The target is 5-formyltetrahydrofolate cyclo-ligase from Roseovarius, or possibly one domain of it: MTEIGSSQWRRDMRADLIARRQEIPVAQRNKADAKLAHMLGEYIGDVAGKVVSIYWPFRGEPDLRTFAKACRQQGAVIALPVVVEKAAPLAFREWADGMSLDRGVWNIPIPPADAPKVMPDIVIAPVVGADADNYRLGYGGGFFDRTLEHLRQSKAAKAIGVGYAEQRMETIYPHKYDIPMDHMILVDT

The starting design is a 63-residue minibinder: MSKKEEAIEILEQMWIEIRGMAAYALEMIDKDPENKEFYESKFKFLDSMLNEIEDALDDLEDQ

Backbone model:
């Protein structure tokens, strides 16, 4: 018997929501991702001179790399979160289409170590689940929230959660220290 | 910072790095179909490690 809001409940919910997201057919996903990119553009507006952080998609997450390329063409800097120091907040490094991946031991798709560190104005995060109060269910841990808090000590960073309509939940049963997204876009497939 | 907090942060950093490797393997299944089975196997292994880290993070946060 799984207690609502417990770690087991969250594991079960994540597994179910990820599986449903991964079952979305490619054609529907491509159409939904284009629609999501449009809605992001409408919400964000003028990106010239802004730093926009994205993510590298996996587990059926929306693919925003075409959106990121369009932002760069409009004068934005695109960034990816990276681990720079043990037990420290994530840093963000500039990323560009065609940039070499780190091909060391792990072949990680991250910006090279010499890519400039930047401070995002906008942080776009994928959701496994999202509720009506803009709380995000992620993959676990508080890393995103702590990174956002740290970033906000220097800059008024805006957090945007993105996903598909299937990821909508009545509530994620947020913890006391969870930070809601400033905006949430769950696109219909 | 407590030992629990240190463990959580280390697990989170491992998750970020392993996620990158998994995402790369997943992308290469389509981009390098001649080596599809290699990348599928690599992704499966890495994804299982991510699941274990996620479970551990949930258990630690429930304490």
């Amino acid at each position: 018997m799984t207690e609502i809001g417990s770690s087991q409940w969250r594991r079960d919910m994540r597994a179910d929501l990820i599986a449903r997201r991964q079952e979305i057919p490619v054609a529907q996903r491509n159409k939904a991702d284009a629609k999501l990119a449009h809605m992001l553009g409408e919400y964000i507006g003028d990106v010239a001179g802004k730093v926009v952080s994205i993510y590298w998609p996996f587990r059926g997450e929306p693919d925003l790399r075409t959106f990121a390329k369009a932002c760069r063409q409009q004068g934005a800097v695109i960034a990816l979160p990276v681990v720079v120091e043990k037990a420290a907040p994530l840093a963000f490094r500039e990323w560009a289409d065609g940039m070499s991946l780190d091909r060391g031991v792990w072949n990680i798709p991250i910006p090279p170590a010499d890519a400039p560190k930047v401070m995002p104005d906008i942080v776009i995060a994928p959701v496994v689940g999202a509720d009506a109060d803009n709380y995000r269910l992620g993959y676990g841990g508080g890393f995103f929230d702590r990174t956002l808090e740290h970033l906000r000590q220097s800059k008024a960073a805006k957090a945007i959660g993105v996903g598909y309509a299937e990821q909508r939940m009545e509530t994620i049963y947020p913890h006391k220290y969870d930070i809601p997204m400033d905006h949430m876009i769950l696109v219909d497939t | 910072m407590s030992k629990k907090e240190e463990a959580i942060e280390i697990l989170e950093q491992m998750w970020i790095e392993i996620r990158g490797m998994a995402a790369y393997a997943l992308e290469m299944i389509d981009k390098d179909p001649e080596n599809k089975e290699f990348y599928e196997s690599k992704f499966k292994f890495l994804d299982s490690m991510l699941n274990e880290i996620e479970d551990a993070l949930d258990d630690l946060e429930d304490q």

The binder meets the target with two helices. Helix 1 lies across target loops bearing W56, F58, V83, W106 and F143, and reaches the target's R65 and R146. Helix 2 presents acidic side chains to the target's R11, R14 and R59.

All structures and effects on binding here are estimates from structure prediction, not measurements. Each candidate is made from, and compared with, the best design so far, called the parent.

## Candidate 1: E12H and K42R

The predicted affinity of the E12H/K42R variant is about the same as the parent's. On helix 1, H12 still rests against the target's F143 and bonds to the loop backbone there, while a hydrogen bond replaces the salt bridge to target R146. These polar contacts may compensate for the lost charge. On helix 2, K42 only grazes target N107, and R42 finds no consistent partner. Neither edit is kept.

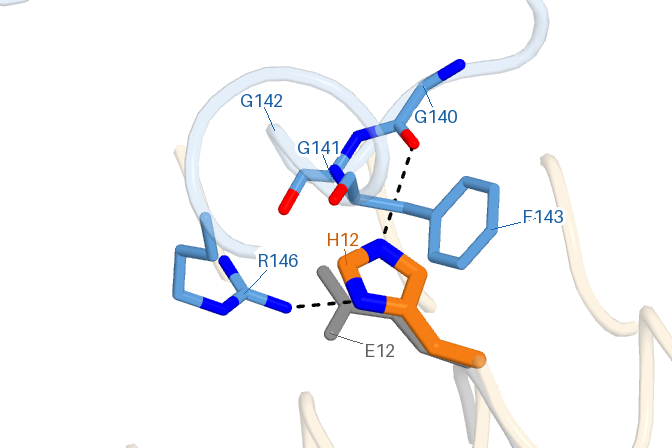
E12H beside the target's G141, F143 and R146, with the old side chain gray, the new one orange and target residues blue. Dashes in these pictures mark polar contacts in a single prediction; a bond that most other predictions lack is treated as absent in the text.

## Candidate 2: M21R and E54Q

Engagement of the target is predicted to wane with M21R and E54Q. On helix 1, R21 retains methionine's contacts with the target's W106 and I108, but brings a charge to a hydrophobic patch. On helix 2, Q54 stays against target Y139 but loses the salt bridge to target R59. Either edit could be responsible, and both are dropped.

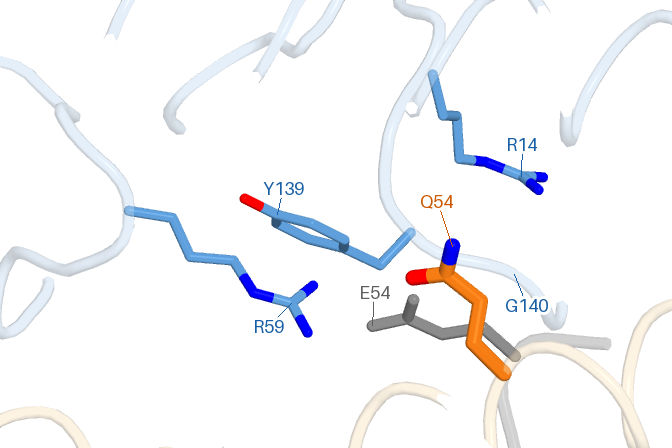
E54Q with the target's R14, R59 and Y139.

## Candidate 3: E61Q

With E61Q, the design is expected to bind about as tightly as the parent. The binder's E61, near the end of helix 2, has no lasting target contact, and glutamine merely brushes target G141. The charge appears to matter little here, and the parent stands.

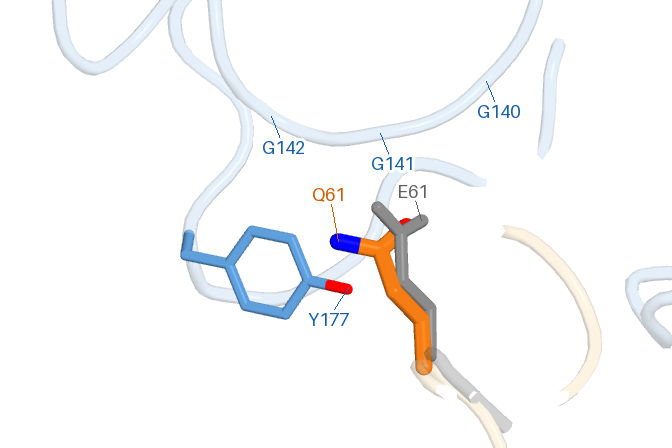
E61Q near the target's G140, G141 and Y177.

## Candidate 4: E54I

The E54I variant's computed affinity is lower than the parent's. Isoleucine preserves the contact with target Y139 but cannot pair with target R59, and binder L26 also loses contact with target F58. A new backbone hydrogen bond from binder D47 to R59 apparently does not make up the difference. This single edit suggests that the salt bridge matters, and it is discarded.

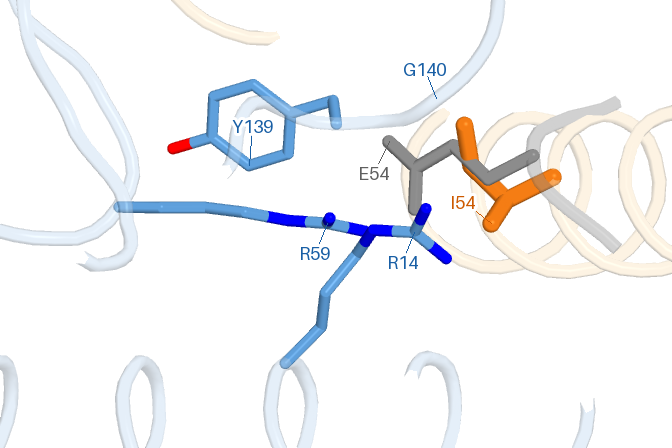
E54I with the target's R59, Y139 and G140.

## Candidate 5: E54L

Modelled engagement weakens with E54L. The variant cannot be placed reliably on the target, so its contacts are unknown. Like isoleucine, leucine has no carboxylate to offer target R59, a plausible shared cause. E54 stays.

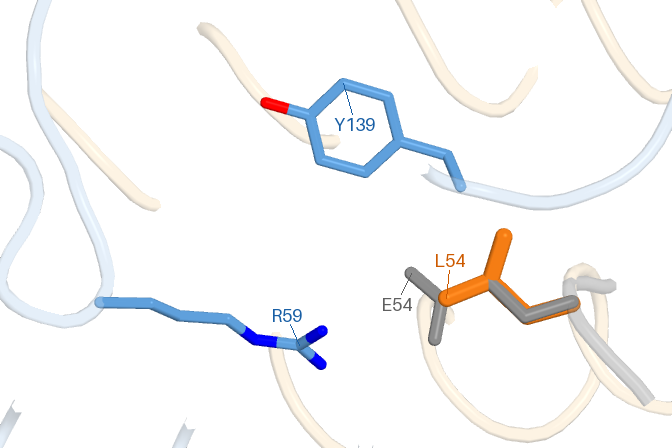
E54L beside the target's R59 and Y139.

## Candidate 6: D59T

D59T yields a binder predicted to be about as tight as the parent. Threonine gives up this helix 2 salt bridge and only skims target R11, while binder D55 loses some of its contacts with the same arginine. This ion pair seems more dispensable than that of E54. The edit is not adopted.

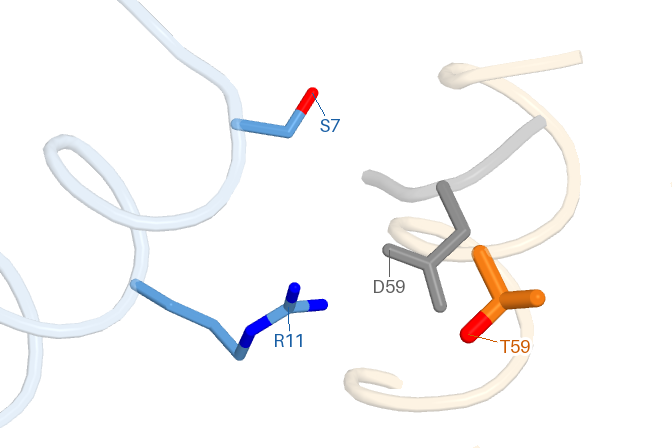
D59T with the target's S7 and R11.

## Candidate 7: D62E

Predicted affinity is essentially unchanged by D62E. At the end of helix 2, both acids lie against target S7 and hydrogen-bond to it, the longer glutamate through the serine's backbone. Either length appears to fit, and the parent is retained.

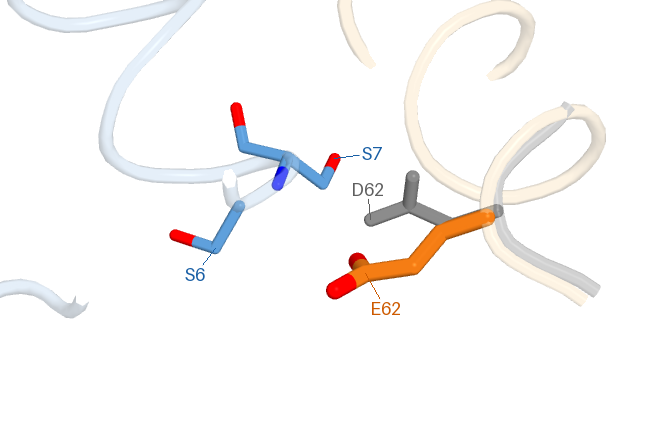
D62E beside the target's S6 and S7.

## Candidate 8: E9S, A23P, D58K and E61D

Engagement is predicted to fall sharply with E9S, A23P, D58K and E61D. No dependable binding geometry emerges, so explanations rest on the parent's contacts. Serine cannot keep E9's salt bridge to target R146, proline may distort helix 1 where A23 meets target W56, and lysine puts a positive charge where D58 pairs with target R14. Binder E61 has no regular contact to lose. The causes cannot be separated, and all four edits are dropped.

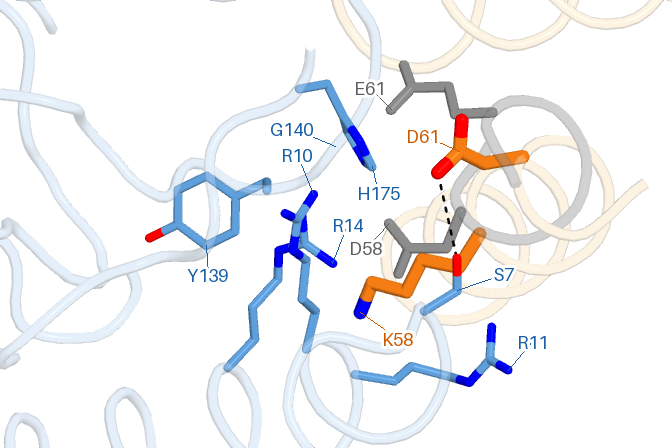
D58K and E61D near the target's R11, R14, Y139 and H175.

## Candidate 9: E9L and G20Q

The design carrying E9L and G20Q is a tighter predicted binder than the parent. L9 exchanges the salt bridge with target R146 for nonpolar contact with that residue and target A87. Further along helix 1, G20 only grazes the target's I108 and P109, whereas glutamine reaches the backbone of target P81 with a hydrogen bond. Binder L46 also meets target W106. Better filling of the interface, or a steadier helix without glycine, could explain the gain, but neither edit is isolated. This candidate becomes the parent.

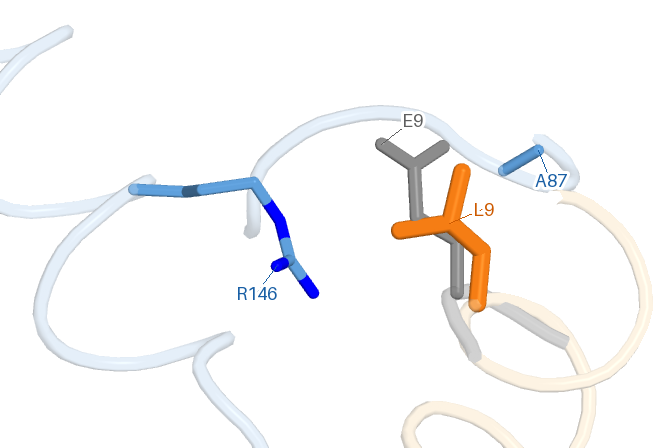
E9L with the target's A87 and R146.

## Candidate 10: N51I

The N51I variant's expected affinity roughly matches the parent's. On helix 2, asparagine hydrogen-bonds to target R59, which isoleucine scarcely reaches. The bond seems expendable, perhaps because binder D47 and E54 already pair with that arginine. The parent is unchanged.

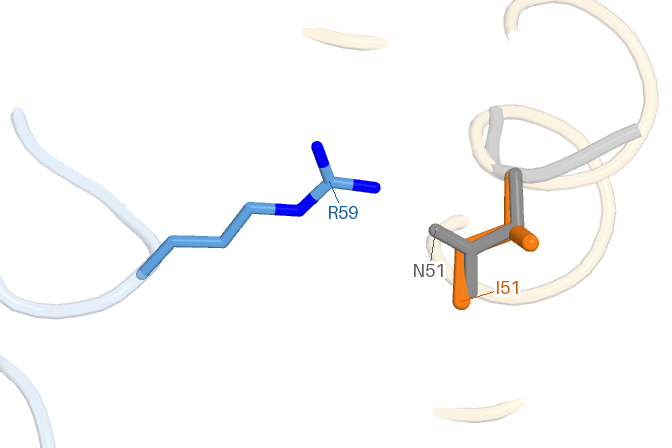
N51I beside the target's R59.

## Candidate 11: E12L and L57R

Computed engagement declines with E12L and L57R. L12 remains against the target's G141 and F143 but loses the hydrogen bond to the G142 backbone and the salt bridge to R146. On helix 2, L57 has only a marginal contact with target G141. Arginine there bonds to the backbone of target Y139 and G140 but approaches the positive R14, and binder E54 loses contact with Y139. Lost polar bonds and repulsion are both plausible causes. Neither edit is kept.

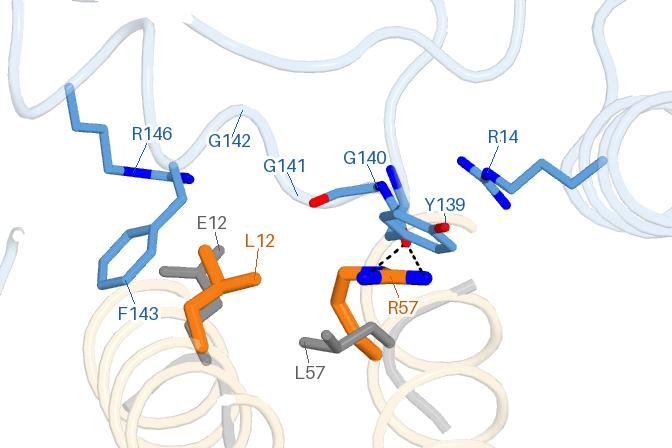
E12L and L57R among the target's R14, Y139, G141, F143 and R146.

## Candidate 12: L26E

L26E gives a design predicted to bind more tightly than the parent. Glutamate keeps leucine's contact with target F58 and adds a hydrogen bond to the backbone of target R59. Its helix 1 neighbors A22 and A23 also settle against F58, although binder L46 leaves target W106. The position appears to suit a side chain with a nonpolar stem and a polar tip. This candidate is the new parent.

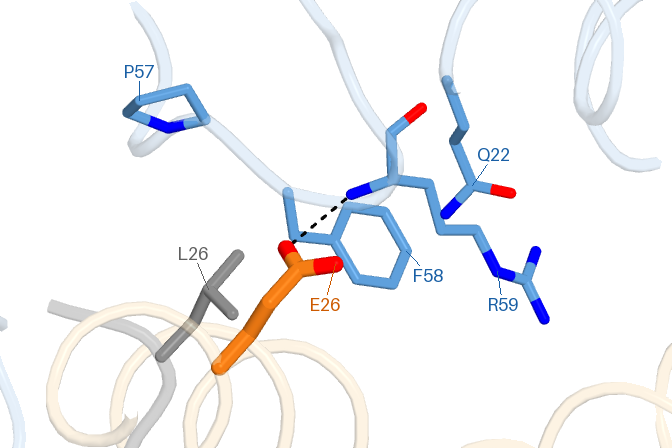
L26E with the target's P57, F58 and R59.

## Candidate 13: I16M, R19K, K42R and N51I

The variant combining I16M, R19K, K42R and N51I has a higher predicted affinity than the parent. On helix 1, M16 keeps the target's V83 and L90 and trades F143 for P81. K19 retains the contact with target F58 and the hydrogen bond to the W56 backbone, but loses arginine's salt bridge to the target's E61. On helix 2, R42 lies against target W106 as lysine does, and I51 again gives up the bond to target R59.

Elsewhere, binder E12 gains a hydrogen bond to the backbone of target F143, while binder K31 comes near the similarly charged target R65. N51I alone makes little difference on an earlier parent, and flexible methionine may fit its hydrophobic patch better, but no single edit can be credited. All four are carried forward.

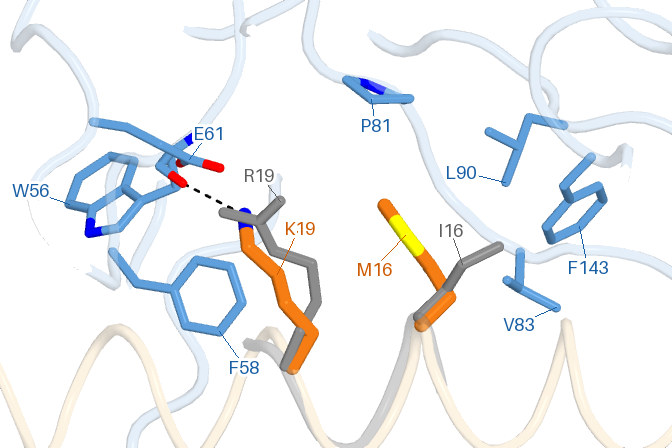
I16M and R19K among the target's W56, F58, E61, P81, V83 and L90.

## Candidate 14: M21Q

Predicted engagement persists almost unchanged with M21Q. Glutamine covers the target's W106 and I108 as methionine does, and binder Q13 regains a hydrogen bond to the backbone of target A88. A neutral side chain of similar length seems sufficient. The parent keeps M21.

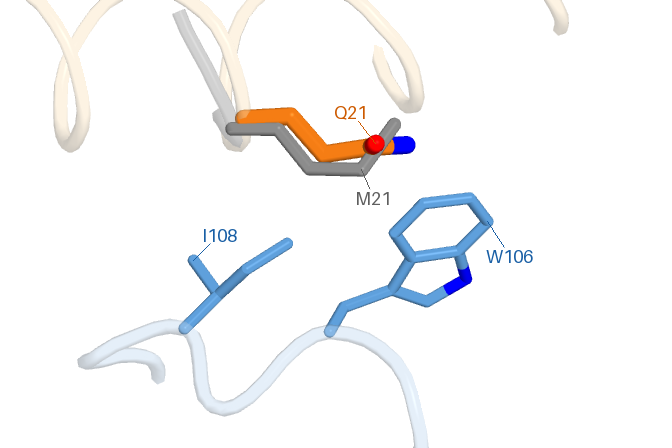
M21Q against the target's W106 and I108.

## Candidate 15: A23K and E54R

With A23K and E54R, the design is expected to bind far more loosely than the parent. Its placement on the target is uncertain. Lysine may crowd the spot where the small A23 meets target F58, and R54 would replace attraction to target R59 with repulsion. Both edits are dropped.

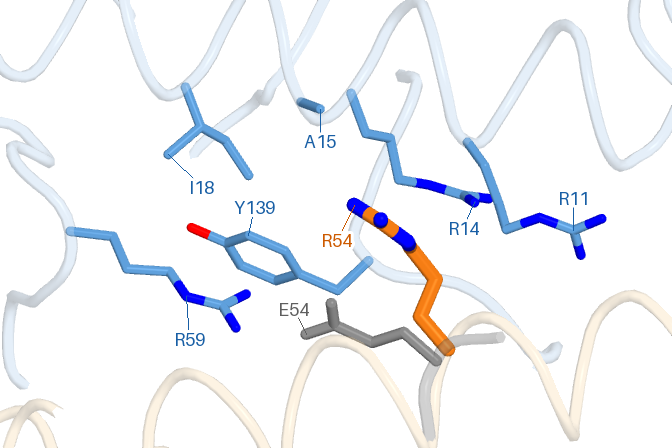
E54R, laid onto the parent's pose, with the target's R11, R14, R59 and Y139.

## Candidate 16: E12Y, K19S, R42E and E54D

The modelled affinity of the E12Y/K19S/R42E/E54D variant is far below the parent's. Y12 touches the target's G140 and F143 but loses the backbone hydrogen bonds and the R146 salt bridge. S19 keeps target F58 but no longer bonds to W56, while E42 still contacts target W106. D54 bonds to the backbone of target G140 and leaves R59 and Y139, suggesting that reach matters alongside charge. These losses probably add up, and no edit is retained.

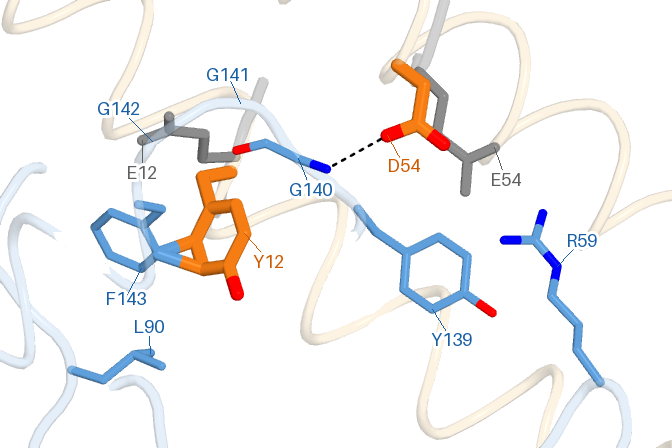
E12Y and E54D with the target's R59, Y139, G140 and F143.

## Candidate 17: E27R

Engagement is predicted to weaken with E27R. On helix 1, glutamate hydrogen-bonds to target W56 and forms a salt bridge with target R65. Arginine still touches W56 but makes neither bond and sets a positive charge beside R65. The charge reversal is the likely cause, and E27 stays.

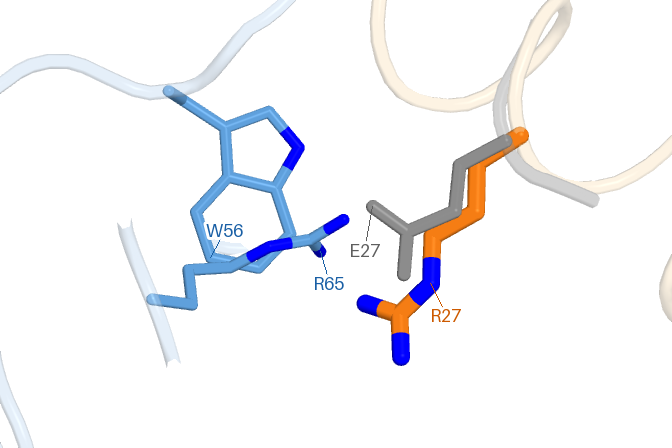
E27R beside the target's W56 and R65.

## The final design

The best design overall is candidate 13, which carries E9L, I16M, R19K, G20Q, L26E, K42R and N51I: MSKKEEAILILEQMWMEIKQMAAYAEEMIDKDPENKEFYESRFKFLDSMLIEIEDALDDLEDQ

It is predicted to bind far better than the starting design, and its interface is modelled with confidence. In this complex, binder Q20 rests against target I110, and the earlier hydrogen bond to P81 is absent.

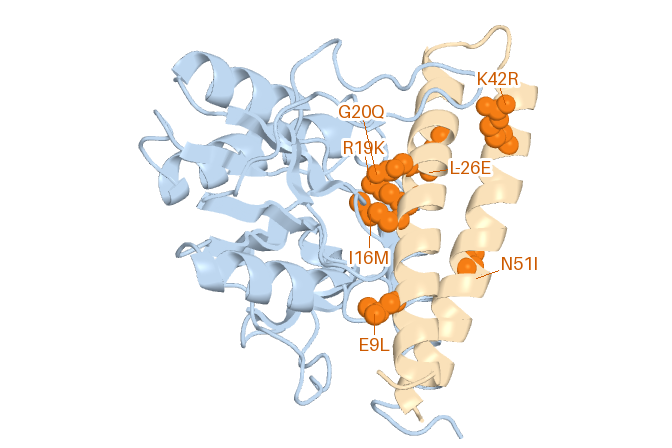
The final complex, with the target pale blue, the binder pale orange and side chains that differ from the start as orange spheres.

## What the predictions favor

The predictions favor acids facing the target's arginines, most clearly binder E54 at R59 and E27 at R65. Binder E26 adds a backbone hydrogen bond while lying against target F58. Position 12 appears to need a polar group that bonds to the target's G141–F143 loop and R146, as glutamate and histidine do.

Helix 1 supplies most of the nonpolar contact, with W15 against the target's F58 and Y139, M16 against P81, V83 and L90, and methionine or glutamine at 21 against W106 and I108. L9 with Q20 is favored as a pair, and M16 and K19 only as part of a larger set. Binder positions 51, 59, 61 and 62 tolerate the single substitutions tried.

The predictions argue against removing the charge at binder position 54 and against placing positive side chains beside the target's arginines. Shortening E54 or K19, and putting proline or lysine at position 23, are also suspect, though each appears only alongside other edits.